# Lab notebook: a nanobody against a phage baseplate plug family protein

## The target and its site

The target was a phage baseplate plug family protein from Methylobacteriaceae; the sequence used may be only one domain of it. Proteins of this kind belong to the baseplate, the assembly at the end of a phage tail.

Target sequence: MSVYTIALSGRPERFQVMLHSITYTFRLIYCDTDQGGWMLDIGDPQGTPILCGIPLLPGQNLIGQHQHLDIGGEGAGLYCKTVSGEPPNAFNLSDATLIFVEGGTDAAIG

The site combined strand residues (Tyr30, Cys31 and Trp38) with loop residues, among them Pro12, Asp32, Thr33, Asp34, Gln35, Gly36, Asn89, Ala90 and Phe91. It therefore offered a binder aromatic surface, two nearby negative charges and exposed backbone.

The binder was a nanobody, a single antibody domain that usually binds through three loops, CDR1 to CDR3. Its residues are numbered sequentially along the chain, not by an antibody scheme.

Starting binder: DVQLVESGGGLVQPGGSLRLSCAASESDFSRKIMAWYRQGPGEQRELVAVISSRGNAEYADSVKGRFTISRDNAKNMVYLLMSNLRPEDTAVYYCNRFFARPWGQGTQVTVSS

The two are predicted to dock like this:
Amino acid sequence: MSVYTIALSGRPERFQVMLHSITYTFRLIYCDTDQGGWMLDIGDPQGTPILCGIPLLPGQNLIGQHQHLDIGGEGAGLYCKTVSGEPPNAFNLSDATLIFVEGGTDAAIG
Amino acid sequence: DVQLVESGGGLVQPGGSLRLSCAASESDFSRKIMAWYRQGPGEQRELVAVISSRGNAEYADSVKGRFTISRDNAKNMVYLLMSNLRPEDTAVYYCNRFFARPWGQGTQVTVSS
Repeated sequence: MSVYTIALSGRPERFQVMLHSITYTFRLIYCDTDQGGWMLDIGDPQGTPILCGIPLLPGQNLIGQHQHLDIGGEGAGLYCKTVSGEPPNAFNLSDATLIFVEGGTDAAIG
Repeated sequence: DVQLVESGGGLVQPGGSLRLSCAASESDFSRKIMAWYRQGPGEQRELVAVISSRGNAEYADSVKGRFTISRDNAKNMVYLLMSNLRPEDTAVYYCNRFFARPWGQGTQVTVSS
């Protein structure tokens, strides 16, 4: 009901996921910036962009500054958890997990 | 139609050094994230080092401090300087764009007494 785990393949990928009965398209890409890093793009079921370029920063609500988009419903959270507590690098995305938290959930994540 | 030619492998003693080279096809090289991979006997291919288009590098834990990836965008070259080589570094080494296919022939590195 309240907290869901989304596994990642560890490679660039595109897949659909249902969050609060709404289907989204997730795309994981590694961005060629000065610092480098994995980014998440979120789109509708047809792949039309909703929110793009989200860095996978542990300990932050990845959609928290974009609540007006109602991703996963009002008040929802999306988090990245890694073994090290650091953002995933080119080698260890497969050790990262995305965690979806429904709005109104009393979760210890954050 | 992308062409990647690895070279510079050989037989080397433990503790030795080698520099691998990767000649890439010229178009768009400067904008690509490049990587070195290796495949040991009976093993799956594994990522060894990654270099961004701007020269930022990341390494597998097993090679940190011993291997250095670099690039020369003017010459469309990627290099892997391998120092303090160990027998477990024995593998065929491949260069490619990060998570891209197909693979080239690779270059054999053998670390043995």

Every structure here, and every gain, loss or null result, was a computational estimate and not a measurement. Each mutant was compared with the incumbent, the best design up to that point.

## S52V and N56T

Both mutations fell in CDR2. Binder Ser52 lightly touched target Asp32, while Asn56 was in slight contact with Thr33 and Asp34. S52V swapped a small polar side chain for a hydrophobic one, and N56T kept a polar group.

Predicted affinity was higher than for the starting design, so the double mutant became the incumbent. Val52 made light contact with Tyr30, Asp32 and Thr33, and the Thr56 side chain hydrogen-bonded to the backbone of Asp34. Either change could have helped; the pair alone could not say which.

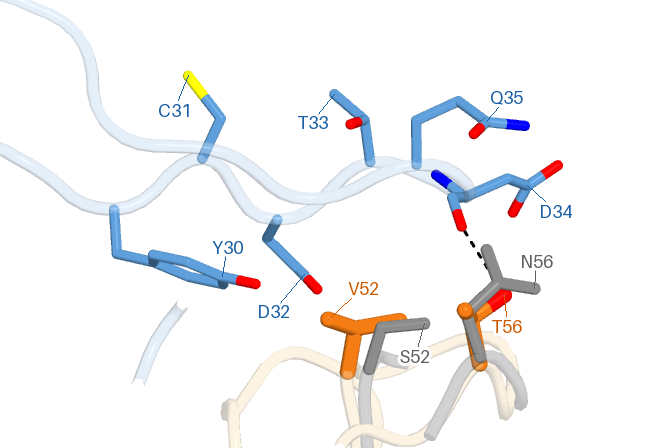
S52V and N56T near target residues Tyr30 to Gln35, with the old side chains gray, the new ones orange and the target's residues blue. Only one of the repeated predictions is pictured each time, with dashes for its possible hydrogen bonds; only those that persist from model to model count as bonds in the text.

## S53W

Ser53, also in CDR2, held Asp32 twice, through a hydrogen bond from its backbone and another from its side chain. S53W put a large aromatic ring in place of this small polar residue.

The mutation was computed to be strongly unfavorable, and the incumbent stayed. The model gave no trustworthy placement for Trp53, so its new contacts could not be read. A likely reason is size: tryptophan is far bulkier than serine and lacks its hydroxyl.

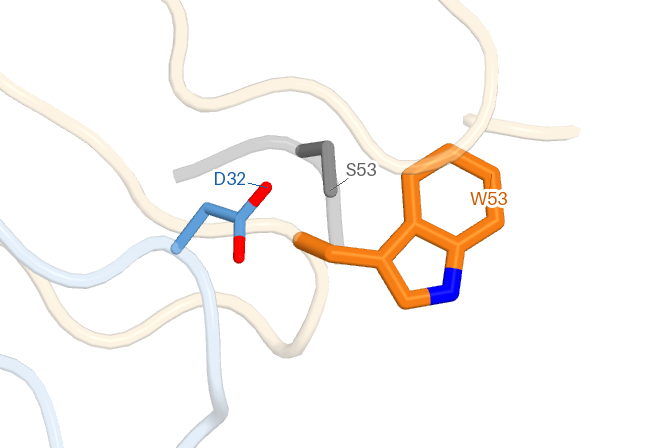
S53W beside target residue Asp32.

## I33F and R54I

Ile33 in CDR1 lay against Asp32, and Arg54 in CDR2 formed a salt bridge with Asp34. I33F added an aromatic ring; R54I removed a positive charge.

Predicted binding was far weaker than the incumbent's, which was kept. Neither new side chain was placed reliably. Losing the charge opposite Asp34 may have hurt, as may the larger side chain at 33, but the two effects could not be separated.

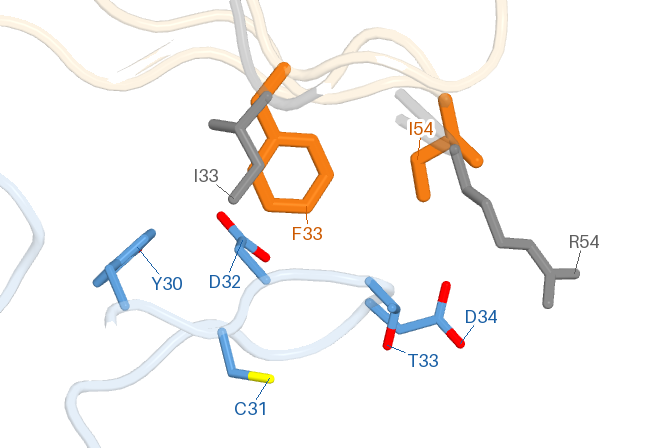
I33F and R54I near target residues Tyr30, Cys31, Asp32, Thr33 and Asp34.

## E58L

Glu58, at the end of CDR2, hydrogen-bonded through its side chain to Tyr30 and to the backbone of Ala90, and also rested against Phe91. E58L gave up the charge and both hydrogen bonds for a hydrophobic side chain.

The mutation was predicted to be harmless, with affinity about level, and the incumbent was retained. Leu58 kept the contact with Phe91. Nearby, Val50 lost its contact with Ala90, and the hydrogen bond from Thr56 moved from the backbone of Asp34 to its side chain. The preserved hydrophobic contact may have offset the lost polar ones.

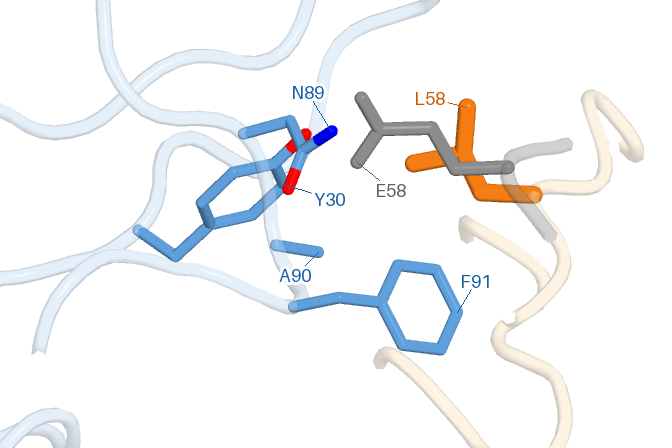
E58L near target residues Tyr30, Asn89, Ala90 and Phe91.

## V52S and F99G

Val52 made light contact with Tyr30, Asp32 and Thr33. Phe99 in CDR3 sat against Arg11, Pro12 and Trp38. V52S restored the starting residue, while F99G removed an entire aromatic side chain.

Predicted affinity fell sharply, leaving the incumbent in place. No reliable pose was available for either new residue. Glycine has no side chain with which to cover Pro12 and Trp38, a plausible cause, though V52S may have contributed.

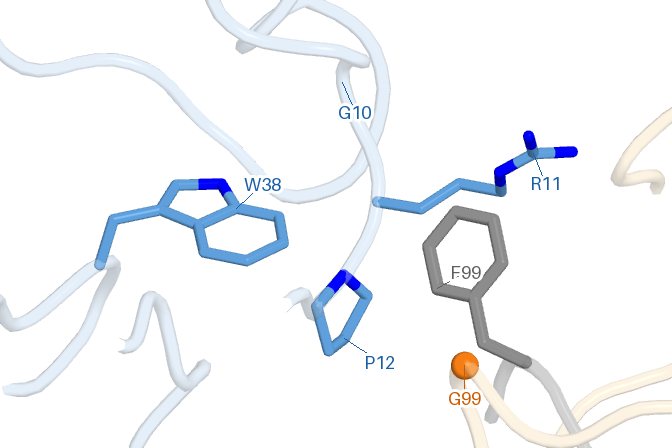
F99G near target residues Gly10, Arg11, Pro12 and Trp38.

## I33W and F99H

This mutant changed Ile33, which touched Asp32, together with Phe99, which touched Arg11, Pro12 and Trp38. I33W brought in the largest natural side chain, and F99H exchanged a hydrophobic ring for a smaller, more polar one.

The combination was predicted to be very harmful relative to the incumbent, which remained. Again, neither replacement had a dependable position. Excess bulk at 33 and added polarity at 99 are both reasonable suspects, and the result did not divide the blame.

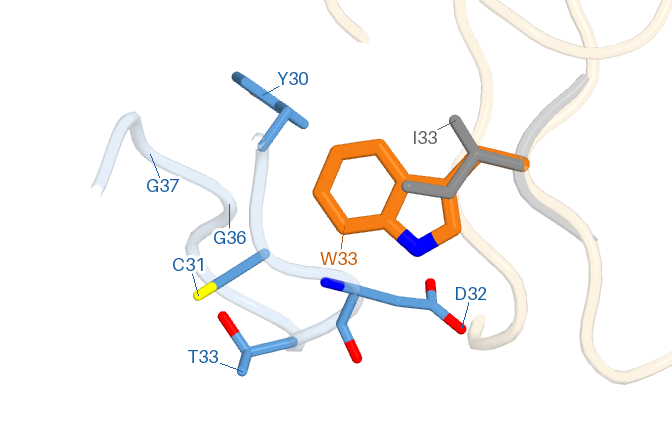
I33W, with the variant laid onto the earlier design's pose, near target residues Tyr30, Cys31, Asp32, Thr33, Gly36 and Gly37.

## R54M and Y59F

Arg54 held its salt bridge with Asp34, and Tyr59, also in CDR2, lightly touched Phe91. R54M replaced the charge with a flexible hydrophobic chain; Y59F removed only a hydroxyl.

Predicted binding was essentially unchanged, and the incumbent was carried forward. Met54 had only slight contact with Asp34, Phe59 still brushed Phe91, and Phe98 lost its contact with Trp38. The Arg54 salt bridge therefore seemed less important than its charges suggested, unless Y59F compensated for its loss.

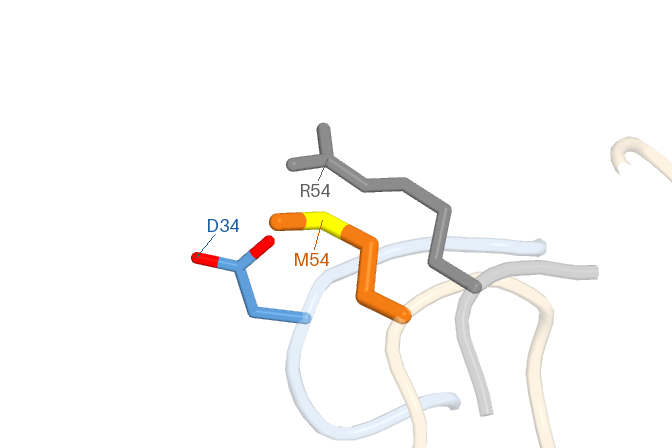
R54M beside target residue Asp34.

## I33V

Ile33 still lay against Asp32. I33V kept the side chain hydrophobic and branched but made it one carbon shorter.

Predicted affinity rose, and this mutant became the incumbent. Val33 rested against both Tyr30 and Asp32. The smaller side chain probably fitted this part of the target better.

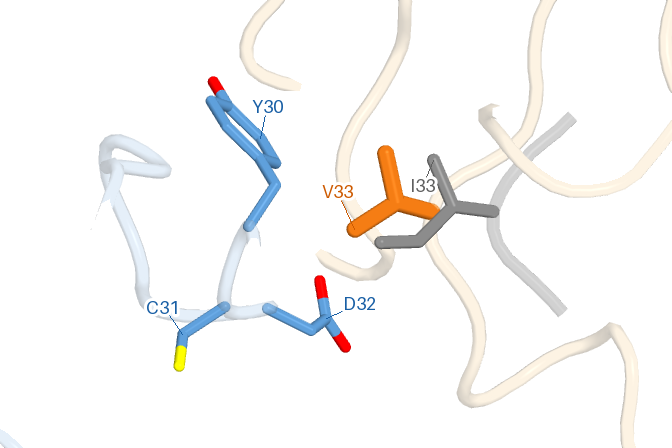
I33V near target residues Tyr30, Cys31 and Asp32.

## T56N

The Thr56 side chain hydrogen-bonded to the backbone of Asp34 and lay against Gln35. T56N brought back the starting residue, this time alongside Val52 and Val33.

The change was computed to be neutral, so the incumbent stood. Asn56 hydrogen-bonded to the backbone of Gln35 instead, one polar contact replacing another. Because threonine and asparagine scored alike here, S52V had probably supplied most of the gain first seen with N56T.

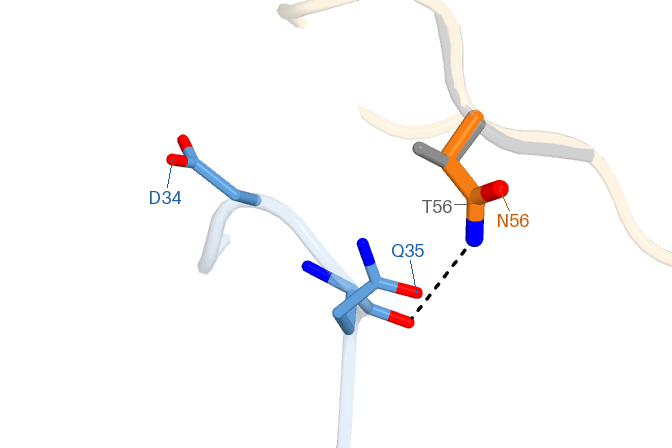
T56N near target residues Asp34 and Gln35.

## V52S and T56R

Val52 had light contacts with Tyr30, Asp32, Thr33, Asp34 and Gly36. Thr56 hydrogen-bonded to the Asp34 backbone and touched Gln35. V52S made the first position polar, and T56R placed a long, positively charged side chain at the second.

Predicted affinity was lower than the incumbent's, and the incumbent was kept. Ser52 gained a hydrogen bond to Asp32, but Arg56 lay against Gly36 without a listed hydrogen bond. The loss of hydrophobic Val52 may have mattered, though the pair left the cause open.

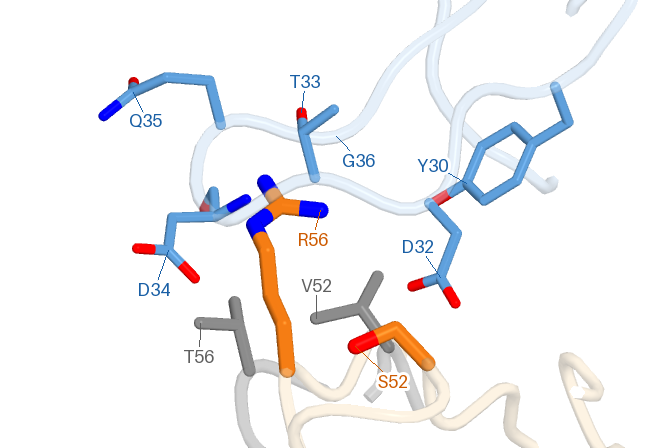
T56R and V52S near target residues Tyr30, Asp32, Thr33, Asp34, Gln35 and Gly36.

## T56R and F98P

T56R was tried again, now with Val52 in place. Thr56 had the same contacts as before, and Phe98 in CDR3 lay against Tyr30, Trp38 and Ala90. F98P replaced that aromatic ring with a smaller, rigid residue.

Predicted binding was much stronger, and the double mutant became the incumbent. The Arg56 side chain hydrogen-bonded to the backbone of Gln35, while Pro98 kept only Tyr30. Elsewhere, binder Arg31 gained a backbone-to-backbone hydrogen bond and a salt bridge with Asp34, and Val33 gained a backbone-to-backbone hydrogen bond with Asp32. The new pairing of opposite charges probably helped, but neither mutation could be credited alone.

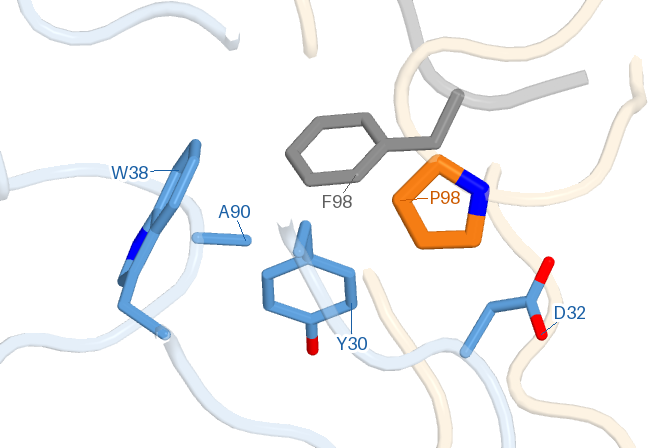
F98P near target residues Tyr30, Asp32, Trp38 and Ala90.

## V33I

Val33 now shared a backbone-to-backbone hydrogen bond with Asp32 and lay against Asp32 and Thr33. V33I restored the starting isoleucine, adding one carbon.

This was predicted to be very harmful, and the incumbent remained. Ile33 touched Tyr30, Cys31 and Asp32, but its backbone hydrogen bond was gone, as were both Arg31 bonds to Asp34 and the Val52 contact with Gln35. Glu58 gained a side-chain hydrogen bond to the Ala90 backbone. Since both residues are hydrophobic, the extra size was the likeliest problem.

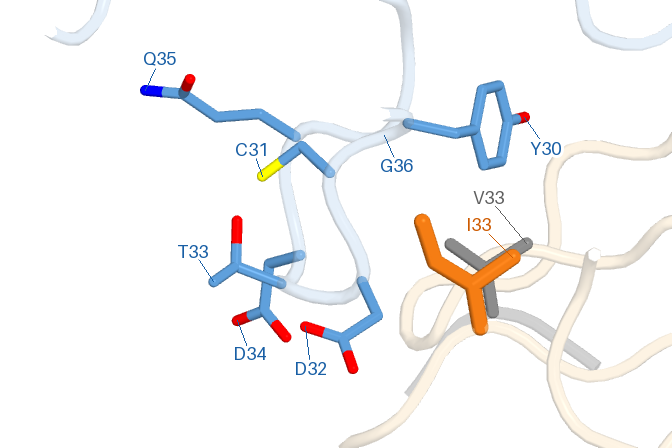
V33I near target residues Tyr30 to Gly36.

## E58L with Arg56 and Pro98 in place

In this background Glu58 lay against Asn89 and Phe91, with no hydrogen bond listed. E58L again replaced its charge with a hydrophobic side chain.

Predicted affinity held steady, and the incumbent was unchanged. Leu58 touched the same two residues, although Arg56 lost its hydrogen bond to the Gln35 backbone. Contact with Phe91 apparently did not require a charge at 58.

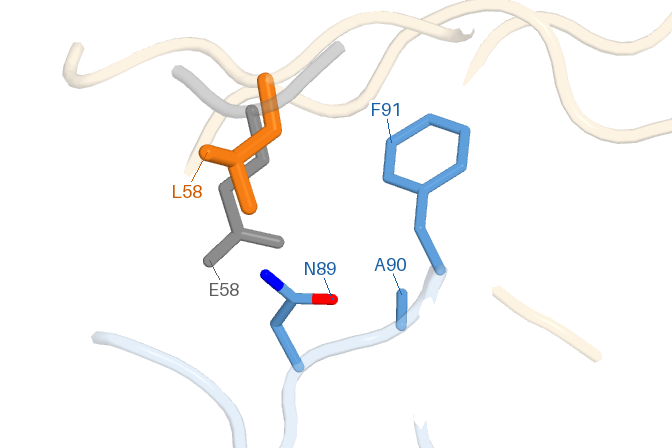
E58L near target residues Asn89, Ala90 and Phe91.

## R56T and F99M

The Arg56 side chain hydrogen-bonded to the Gln35 backbone, and Phe99 lay against Pro12, Tyr30, Trp38 and Ala90. R56T restored threonine, and F99M exchanged the aromatic ring for a flexible hydrophobic chain.

Predicted affinity dropped steeply below the incumbent's, which was retained. The binder shifted on the target. Thr56 regained the Asp34 backbone and Gln35, while Met99 reached Pro12 and Ile29 but lost Tyr30, Trp38 and Ala90. Arg31 lost both bonds to Asp34, and Val33 lost its backbone bond to Asp32, even as Ser53 and Arg54 gained polar contacts with Asp32 and Asp34. Losing the aromatic ring may explain part of this, but R56T was changed too.

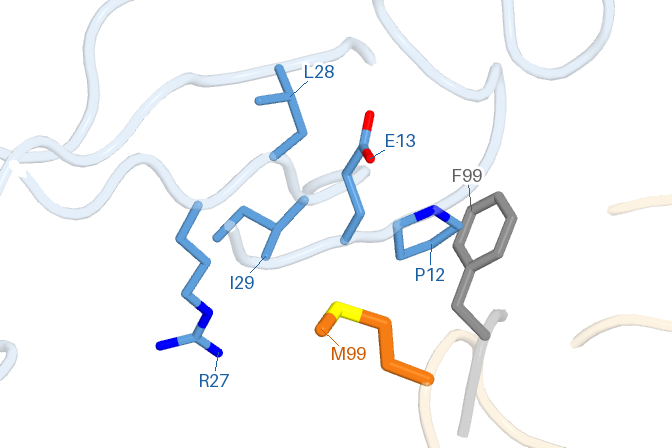
F99M, with the old binder laid onto the new pose, near target residues Pro12, Glu13, Arg27, Leu28 and Ile29.

## V33M

Val33 had its backbone hydrogen bond with Asp32 and its contacts with Asp32 and Thr33. V33M offered a longer, unbranched hydrophobic side chain.

The mutation was computed to be highly unfavorable, and the incumbent was kept. Met33 spread over Tyr30, Cys31 and Asp32, but the backbone bond disappeared, together with the Arg31 bonds to Asp34 and the Val52 contact with Gln35. Ser53 hydrogen bonds to Asp32 and an Arg54 salt bridge with Asp34 appeared instead. As with isoleucine, greater length at 33 was the probable fault.

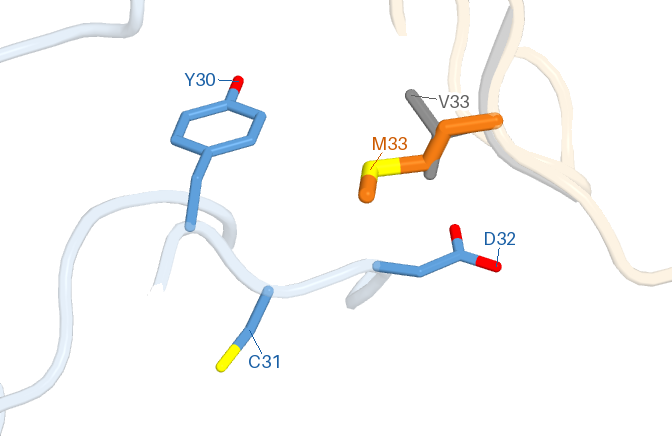
V33M, with the old binder laid onto the new pose, near target residues Tyr30, Cys31 and Asp32.

## V52K and S53H

Val52 lay against Gln35. Ser53 hydrogen-bonded to the Asp34 backbone through both its own backbone and its side chain, and also touched Asp34 directly. V52K introduced a long charged side chain, and S53H a larger ring.

Predicted binding was much weaker, so the incumbent was not replaced. Lys52 had only slight contact with Gln35, and His53 kept contact with Asp34 but neither hydrogen bond. The Arg31 salt bridge, the Val33 contact with Thr33 and the Arg56 hydrogen bond were also lost. Greater bulk at 53 may have disturbed this tight patch, though V52K could share the blame.

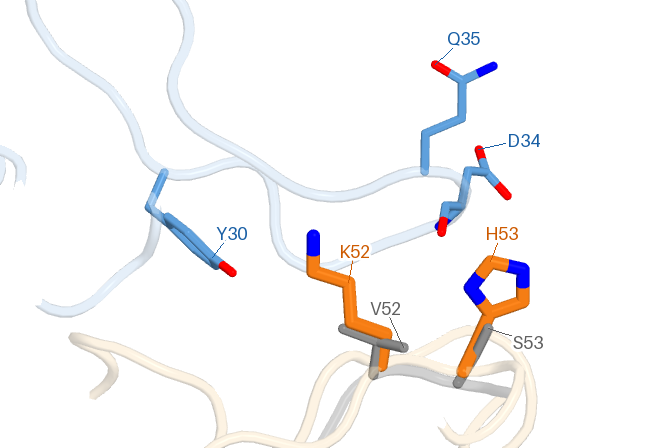
S53H and V52K near target residues Tyr30, Asp34 and Gln35.

## The final design

The best design overall was the mutant reached with T56R and F98P. Relative to the start it carried I33V, S52V, N56R and F98P, and its predicted affinity was much higher.

Final binder: DVQLVESGGGLVQPGGSLRLSCAASESDFSRKVMAWYRQGPGEQRELVAVIVSRGRAEYADSVKGRFTISRDNAKNMVYLLMSNLRPEDTAVYYCNRPFARPWGQGTQVTVSS

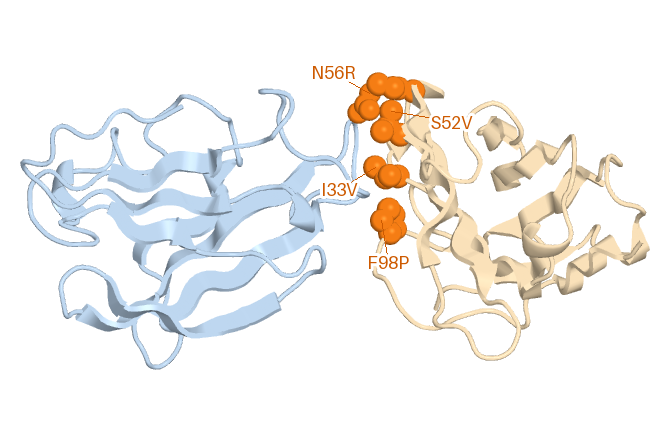
The whole final complex, with the target pale blue, the binder pale orange and the side chains that differ from the start shown as orange spheres.

## What this target wants from a binder

The predictions favored a small, branched hydrophobic residue at 33, facing Tyr30, Asp32 and Thr33. Valine did better than isoleucine in both backgrounds, and methionine did much worse. Phenylalanine and tryptophan also fared badly, though only in double mutants.

At 52, valine was favored over serine, and lysine appeared in a much weaker pair. Position 53 favored serine, whose small size and hydrogen bonds suited the Asp32 and Asp34 region. Tryptophan there was strongly disfavored by itself, and histidine only alongside V52K.

Near the acidic residues, the final model placed Arg31 against Asp34 and Arg97 against Asp32. Neither arginine was mutated, so their importance is inferred, but Arg31 lost its salt bridge in several much weaker mutants. Arg54 looked more replaceable, since R54M with Y59F was neutral.

Position 56 depended on its surroundings. Threonine and asparagine were equivalent in one background, while arginine belonged to both a weaker pair and the strongest design. Proline at 98 was tested only with that arginine, so its own value remains unknown.

At 99, the predictions favored keeping phenylalanine against Pro12, Tyr30, Trp38 and Ala90. Glycine, histidine and methionine all accompanied large losses, but always with a second mutation. Position 58 tolerated either glutamate or leucine beside Phe91, where the unmutated Leu47, Val50 and Ala60 also made contact.

The things to avoid, then, are bulk at 33 and 53, a polar or charged residue in place of Val52, and, more tentatively, loss of the aromatic ring at 99.